# A minibinder against a YdhG-like protein

The starting design is a helical minibinder of 92 residues that rests its fourth and fifth helices on a YdhG-like domain-containing protein from Chloroflexota. All structures and binding effects described here are computed and have not been tested experimentally.

Target sequence: MFEIVVELRNIVKEIAPEAHEDIRSEGLVYYYAERGGPVSAGICQILIQPDHIRLAFNHGVNLPDPARLLEGDRLVKRFARIPSFDQACWEDIKALIEASSRFDPYSQTFRSR

Starting design: SKEFREKFEKLLRRILKNMGYSDEEIDRVVERLKRGFKEKDYVAVIEAFSFVSRTELSPERIEVLRKRLESMESEDILKLLYVVAKFIAKNQ

Predicted structure:
């Protein structure tokens, strides 16, 4: 569990070194402070669960997901479930974080999915 | 910071006490963790925290994690350990 959190943080810092990191009781929140708060300018959240780490994306419906890692039935929010380090699709996880880091909801019209 | 480290230590001691460890066992775990940070011995940090998290890592996972921690500032390592510890305490 800790090793998955550390690896995810390393990936976020590599992709988005200027992102603001906010520590909460449920995990880590990453967002671009110059674009707004963690909801409107969010990149991702690293959320600790009993038997996995959840990598959450507030605009996950808009992210390309060819590996089909994203779950959820919410309007726009999605998440990836990471139950173990060795079974994680790290390159696809990196791609999701990278796509989310480049998504700016304020500069785009809403997209239907 | 000194205040954050004291807060973290109190949290670790509470977790270990709730798990049924003796005061002597708790002191050994906490002192190994503190010494590991001081000496930048991140294998010691990982092993000490494994008692708190009840996690067994293979030698290969320990080595990957050690390399990641070596590239981090000590305060950032403490923050991540604190997040995991808060989750553990919340679920006791």
């Amino acid at each position: 569990m800790f090793e998955i959190v550390v690896e995810l943080r390393n990936i976020v810092k590599e992709i988005a070194p200027e992102a603001h990191e906010d520590i909460r009781s449920e995990g880590l929140v990453y967002y671009y402070a110059e674009r707004g708060g963690p909801v409107s300018a969010g990149i991702c959240q690293i959320l600790i669960q009993p038997d996995h780490i959840r990598l959450a994306f507030n605009h996950g419906v808009n992210l390309p997901d060819p590996a089909r890692l994203l779950e959820g039935d919410r309007l726009v929010k999605r998440f990836a479930r990471i139950p173990s380090f060795d079974q994680a699709c790290w390159e696809d996880i990196k791609a999701l974080i990278e796509a989310s880091s480049r998504f700016d909801p304020y500069s785009q019209t809403f997209r239907s999915r | 910071s000194k205040e954050f480290r004291e807060k973290f230590e109190k949290l670790l001691r509470r977790i270990l006490k709730n798990m049924g460890y003796s005061d002597e066992e708790i002191d050994r775990v906490v002192e190994r963790l503190k010494r590991g940070f001081k000496e930048k011995d991140y294998v010691a940090v990982i092993e000490a925290f494994s008692f708190v998290s009840r996690t067994e890592l293979s030698p290969e996972r320990i080595e990957v994690l050690r390399k990641r921690l070596e590239s981090m500032e000590s305060e950032d390592i403490l923050k991540l350990l604190y997040v995991v510890a808060k989750f553990i305490a919340k679920n006791q």

Binder helix 4 lays Leu65 and Leu69 against the target's Phe2 and Val6, while its Arg61 and Arg68 form salt bridges with the target's Asp86 and Glu7, respectively. Helix 5 also covers Phe2 and runs from the target's Arg9 past its strand residues Ile23, Leu28 and Ile48. Mutated residues always belong to the binder, and their contact partners to the target. Each candidate derives from the working design, the best so far.

## Helix 5 and the loop before it

Phe87Val replaces a helix 5 ring that lies against the target's Ile48, Gln49 and Pro50. Predicted affinity rises sharply relative to the starting design. Valine keeps only Ile48, while binder Asn91 reaches Pro50 and binder Leu80 trades Arg9 for Ile23. A smaller side chain may let the helix settle better, and Val87 joins the working design.

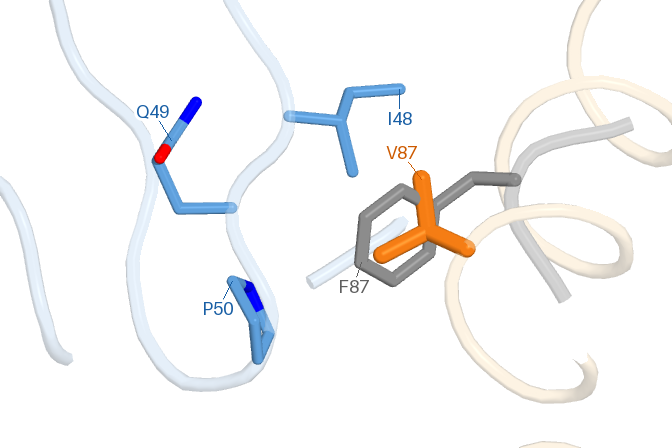
Phe87Val beside Ile48, Gln49 and Pro50, with the old side chain gray, the new one orange and target residues blue. Dashes in these pictures mark polar contacts in a single prediction; the text goes by what most predictions agree on, which may be fewer bonds.

Val83Thr adds a hydroxyl where valine meets the target's Glu26 and Ile48. Against the working design, modelled binding is weaker, so valine stays. Threonine retains only Ile48, and binder Leu80 loses Ile23, suggesting poorer packing in these surroundings.

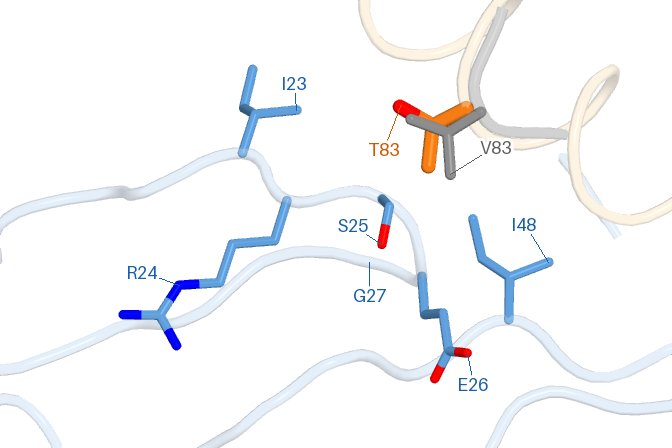
Val83Thr near target Ile23, Glu26 and Ile48.

Met72Ala shortens a loop residue that leans on the target's Arg9. The mutation is classed as affinity-reducing in the prediction and is dropped. Alanine only grazes Arg9, and contacts around the target's Phe2 rearrange. Methionine's length probably helps support this edge.

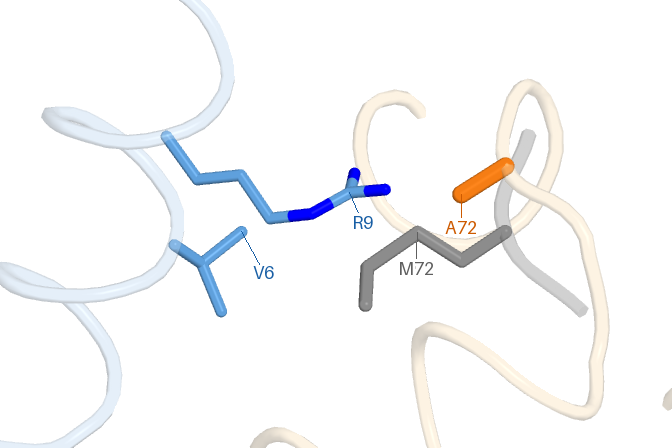
Met72Ala with target Val6 and Arg9.

## Helix 4 and its neighbours

Thr55Ile, Arg68Ile and Leu69Glu come together. Thr55 skims the target's Met1 and Glu3, Arg68 pairs with Glu7 while lying along Val6 and Asn10, and Leu69 covers Phe2 and Val6. Computed affinity falls steeply, and none is kept. Ile55 reaches Phe2, but Ile68 holds only Val6 and Glu69 has no lasting partner. Both the lost salt bridge and a charge beside nonpolar surface could contribute.

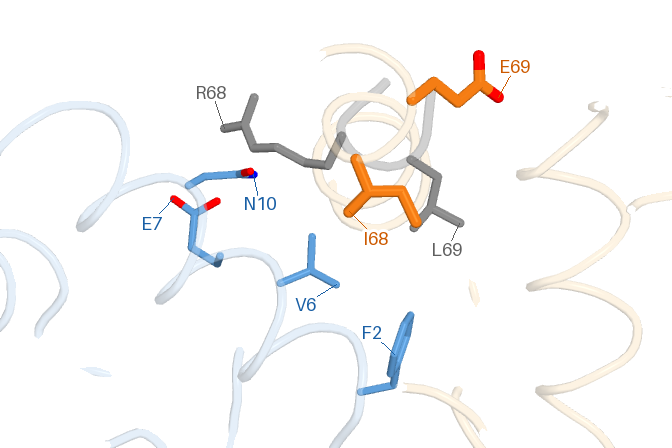
Arg68Ile and Leu69Glu opposite target Phe2, Val6, Glu7 and Asn10.

Thr55Tyr, Leu65Asp and Leu80Glu alter the same loop threonine, the leucine on target Phe2, Glu3 and Val6, and the leucine on Phe2, Ile23 and Leu28. Compared with the working design, expected binding is far weaker, and the candidate is set aside. It cannot be placed reliably on the target, plausibly because carboxylates are costly to bury.

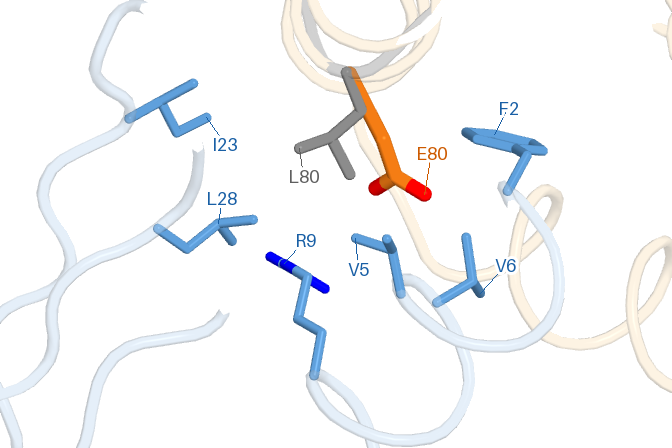
Leu80Glu, superimposed on the earlier design's pose, among target Phe2, Ile23 and Leu28.

Arg61Glu reverses a charge that pairs with the target's Asp86 beside Phe85, while Arg68Ala and Leu69Ala trim side chains over Val6. The prediction classes this set as strongly affinity-reducing, and it is discarded. Glu61 sits near the acidic Glu3 and Asp86, and the alanines make little contact. Repulsion probably compounds the lost packing.

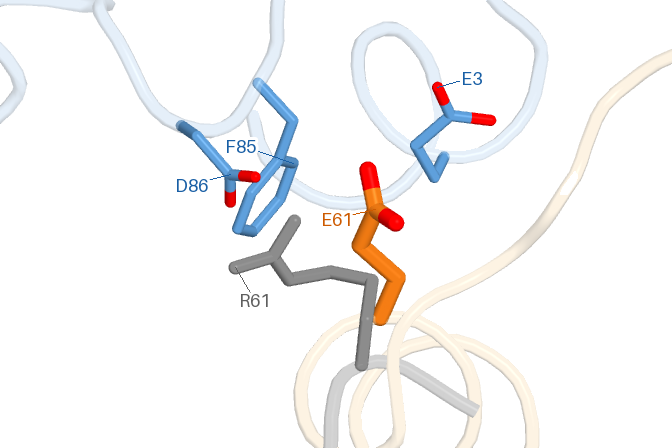
Arg61Glu near target Glu3, Phe85 and Asp86.

Arg68Lys, Met72Tyr and Leu81Phe change partners of the target's Glu7, Arg9 and Phe2, respectively. Predicted affinity drops far below that of the working design, which stands. Those pairings survive, but Lys68 lacks arginine's contacts with Val6 and Asn10, and several binder leucines lose contacts. The new rings may disturb the fit.

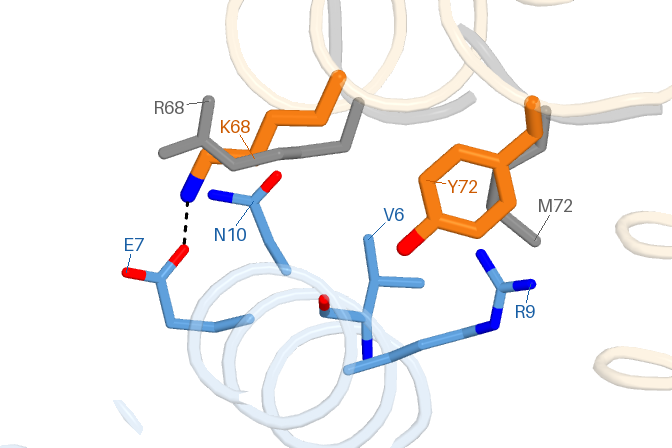
Arg68Lys and Met72Tyr along target Val6, Glu7, Arg9 and Asn10.

## The target's loop and hydrophobic patch

Lys86Gln neutralizes a helix 5 residue with no persistent target partner. Modelled binding is about equivalent to that of the working design, which keeps lysine. Glutamine merely brushes the target's Ser25, consistent with a peripheral position.

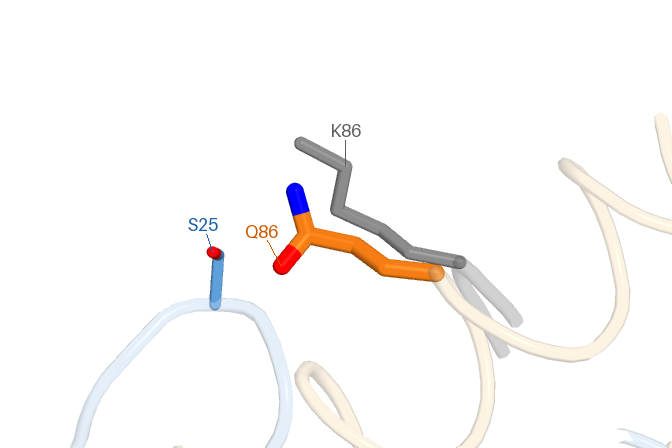
Lys86Gln beside target Ser25.

Arg61Gln, Leu69Phe and Val87Asn replace residues that meet the target at Phe85 and Asp86, at Phe2 and Val6, and at Ile48. The combination is predicted to be strongly affinity-reducing and goes no further. Gln61 hydrogen-bonds to Asp86 and Asn87 to the Ser25 backbone, but Phe69 holds only Val6, and binder Leu80 leaves its hydrophobic partners. The hydrogen bonds apparently cannot repay the lost salt bridge and packing.

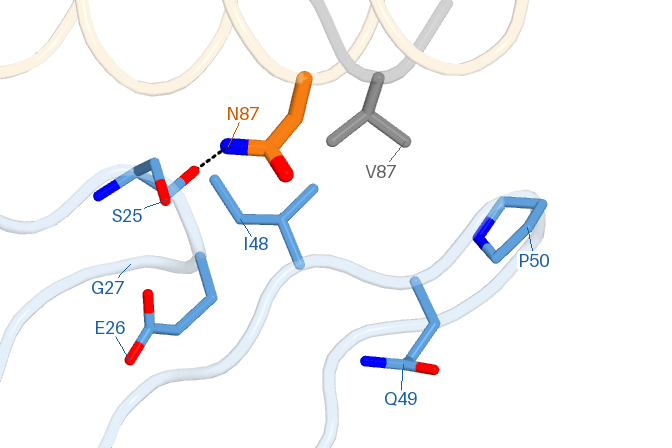
Val87Asn with target Ser25, Glu26 and Ile48.

Leu69Lys, alone, puts a charge where leucine covers the target's Phe2 and Val6. Computed affinity falls greatly, so leucine remains. No dependable binding arrangement emerges, but this isolated change suggests that position 69 needs a nonpolar side chain.

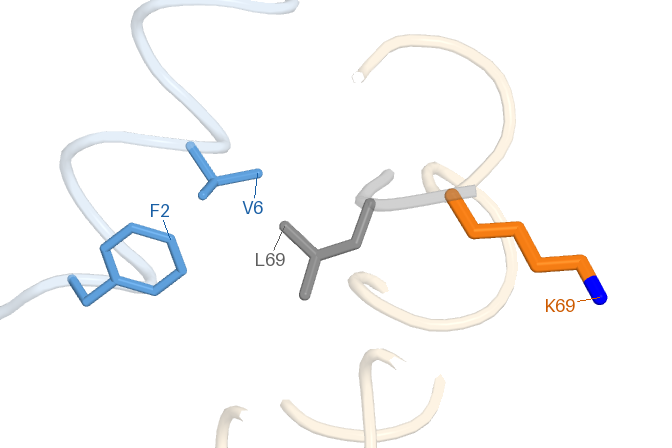
Leu69Lys with target Phe2 and Val6.

Ser53Thr, Val64Ile and Leu81Gln affect a serine without a regular partner, a valine grazing the target's Glu7 and a leucine on Phe2. Against the working design, expected binding is essentially unchanged, and the set is not adopted. Thr53 and Ile64 remain marginal, and Gln81 still touches Phe2, so position 81 seems to tolerate a neutral polar group.

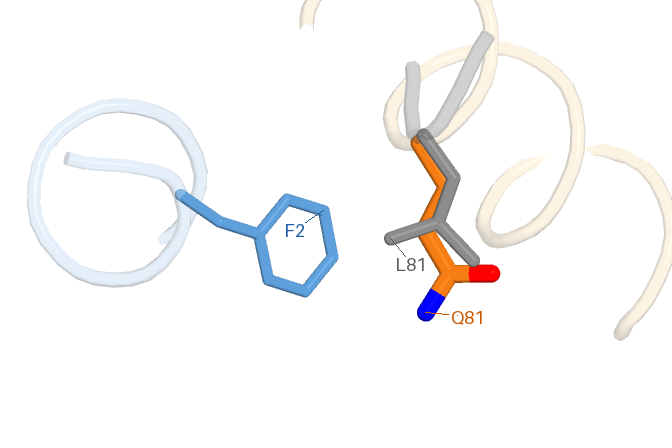
Leu81Gln next to target Phe2.

Lys79Leu, Leu80Val and Val83Thr remodel helix 5. Lys79 touches the target's Ile23, Leu80 meets Phe2, Ile23 and Leu28, and Val83 meets Glu26 and Ile48. The prediction classes the set as affinity-enhancing, and all three enter the working design. Leu79 spans Arg9, Glu21, Ile23 and Leu28, Val80 turns to Val5 and Val6, and Thr83 rests on Gly27 and Leu28. Since Val83Thr alone is unfavorable, its new neighbours may either accommodate it or outweigh its cost.

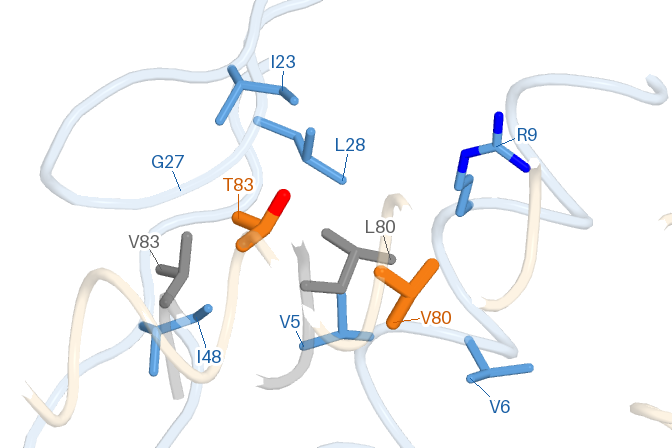
Leu80Val and Val83Thr among target Val5, Val6, Gly27 and Leu28.

## The polar rim

Arg61Phe, Arg68Asp and Tyr82Phe change residues that now contact the target's Phe85, Glu7 and Ile23, respectively. Predicted affinity falls far below that of the updated working design, which is retained. The complex is too uncertain for its contacts to be read, although Asp68 could repel Glu7.

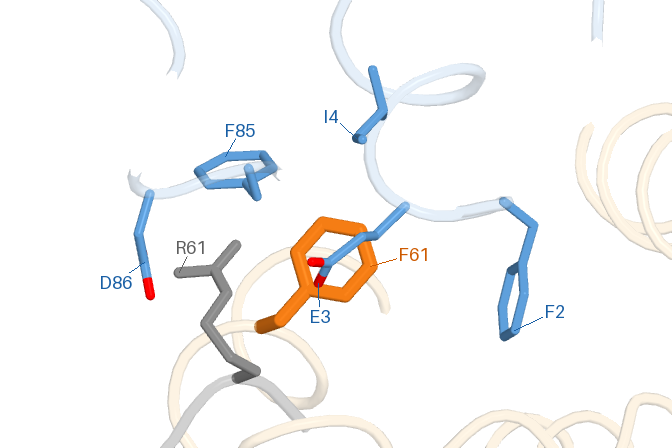
Arg61Phe, overlaid on the earlier design's pose, near target Glu3, Phe85 and Asp86.

Leu33Ile, Leu57Gln and Arg68Lys alter a residue with no sustained target contact, a loop leucine on the target's Glu3, and the partner of Glu7. Modelled binding is weaker than for the working design, and the changes are dropped. Ile33 stays uninvolved, Gln57 hydrogen-bonds to Glu3 and Lys68 keeps the salt bridge, so the contacts leave the decline unexplained.

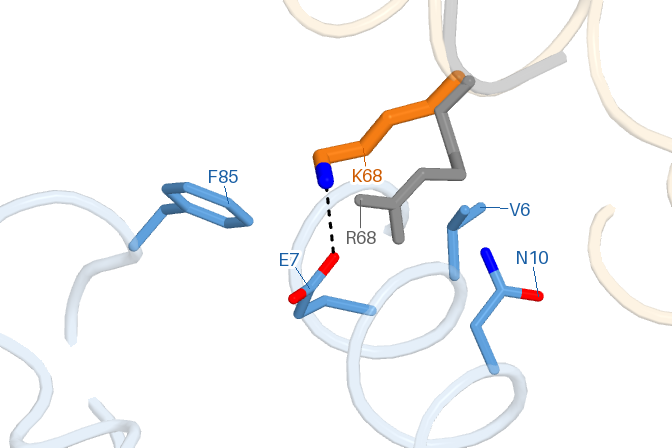
Arg68Lys near target Val6, Glu7 and Asn10.

Met72Thr, Val87Tyr and Lys90Leu replace a methionine now on the target's Val6, a valine on Glu26 and Ile48, and a lysine that hydrogen-bonds to Ser25 and pairs with Glu26. The candidate is computed to be strongly affinity-reducing and is rejected. Its placement is unresolved, but leucine cannot make lysine's polar bonds, and tyrosine restores bulk that seems unwelcome at position 87.

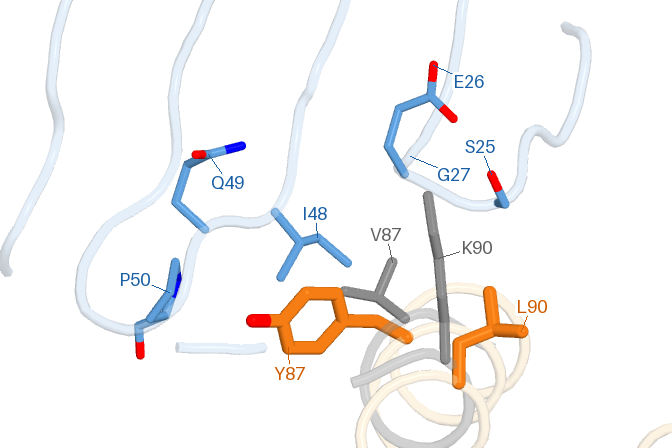
Val87Tyr and Lys90Leu with target Ser25, Glu26 and Ile48.

Phe49Asp, Arg61Trp and Asp76Ile change partners of the target's Phe2, Phe85 and Arg9, respectively. Expected affinity declines sharply, leaving the working design in place. The binder shifts, with Trp61 still on Phe85, Asp49 near the like-charged Glu3, and Ile76 touching Arg9 and Ile23 without the former salt bridge. Poorer charge matching is a plausible cause.

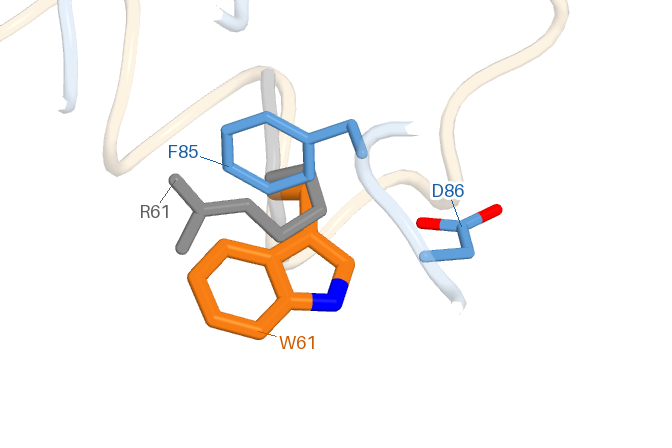
Arg61Trp beside target Phe85 and Asp86, with the old binder superimposed on the new pose.

## The target's strands and Phe85

Arg61Pro, Thr83Ile and Val84Ile replace residues on the target's Phe85, on Gly27 and Leu28, and on Phe2 and Ile48. Against the working design, predicted binding is much weaker, and none is retained. Pro61 still meets Phe85, Ile83 touches Ile23, Leu28 and Ile48, and Ile84 keeps only Phe2. Proline may strain helix 4, while the isoleucines may push binder Phe49 and Thr55 off Phe2.

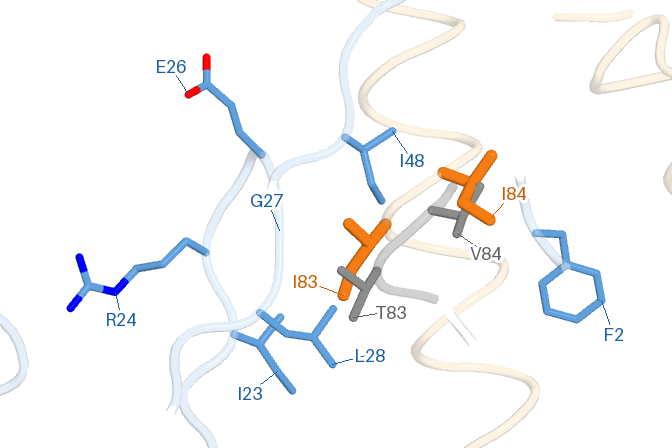
Thr83Ile and Val84Ile among target Phe2, Ile23, Leu28 and Ile48.

Ser53Thr, Arg61Gln and Thr83Val alter a serine skimming the target's Phe2, the arginine on Phe85 and the threonine on Gly27 and Leu28. The set is classed as strongly affinity-reducing in the model and is not kept. Thr53 and Gln61 make little contact, Val83 adds Ile23, and binder Lys90 loses its salt bridge to Glu26. Losing Arg61 may matter, though its effect is not isolated.

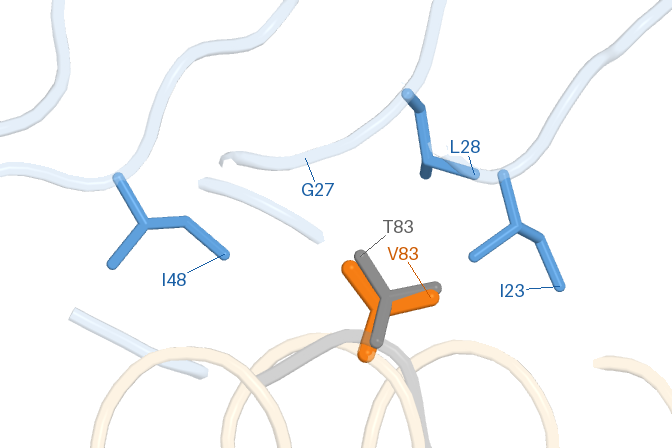
Thr83Val near target Ile23, Gly27 and Leu28.

## What the target asks of a binder

The best design carries Lys79Leu, Leu80Val, Val83Thr and Phe87Val. It has a confidently modelled interface and is predicted to bind far better than the start.

Final design: SKEFREKFEKLLRRILKNMGYSDEEIDRVVERLKRGFKEKDYVAVIEAFSFVSRTELSPERIEVLRKRLESMESEDILLVLYTVAKVIAKNQ

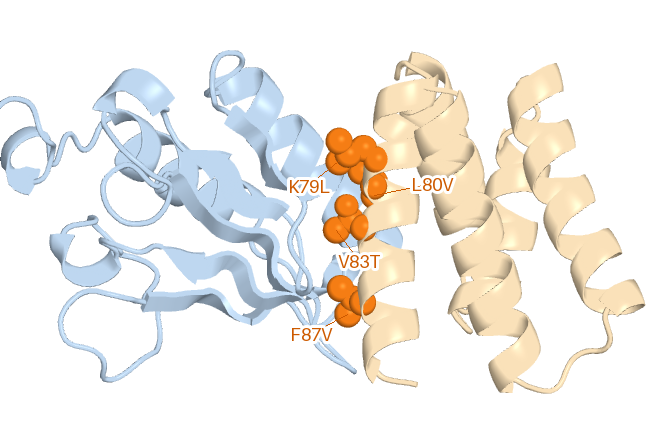
The final complex, with the target pale blue, the binder pale orange and side chains that differ from the start as orange spheres.

The predictions favor nonpolar cover for the target's Phe2, Val5 and Val6, supplied by binder Phe49, Leu65, Leu69, Met72, Val80 and Val84. Along the target's strands, they favor compact valine over an aromatic ring at binder position 87, and Leu79, Val80 and Thr83 as a group.

At the rim, they favor binder Arg68, Asp76 and Lys90 opposite the target's Glu7, Arg9 and Glu26, with binder Arg61 against Phe85, although these positions are only ever varied alongside others. They argue against charges on the hydrophobic patch, acidic groups near the target's Glu3, Glu7 or Asp86, and shortening binder Met72.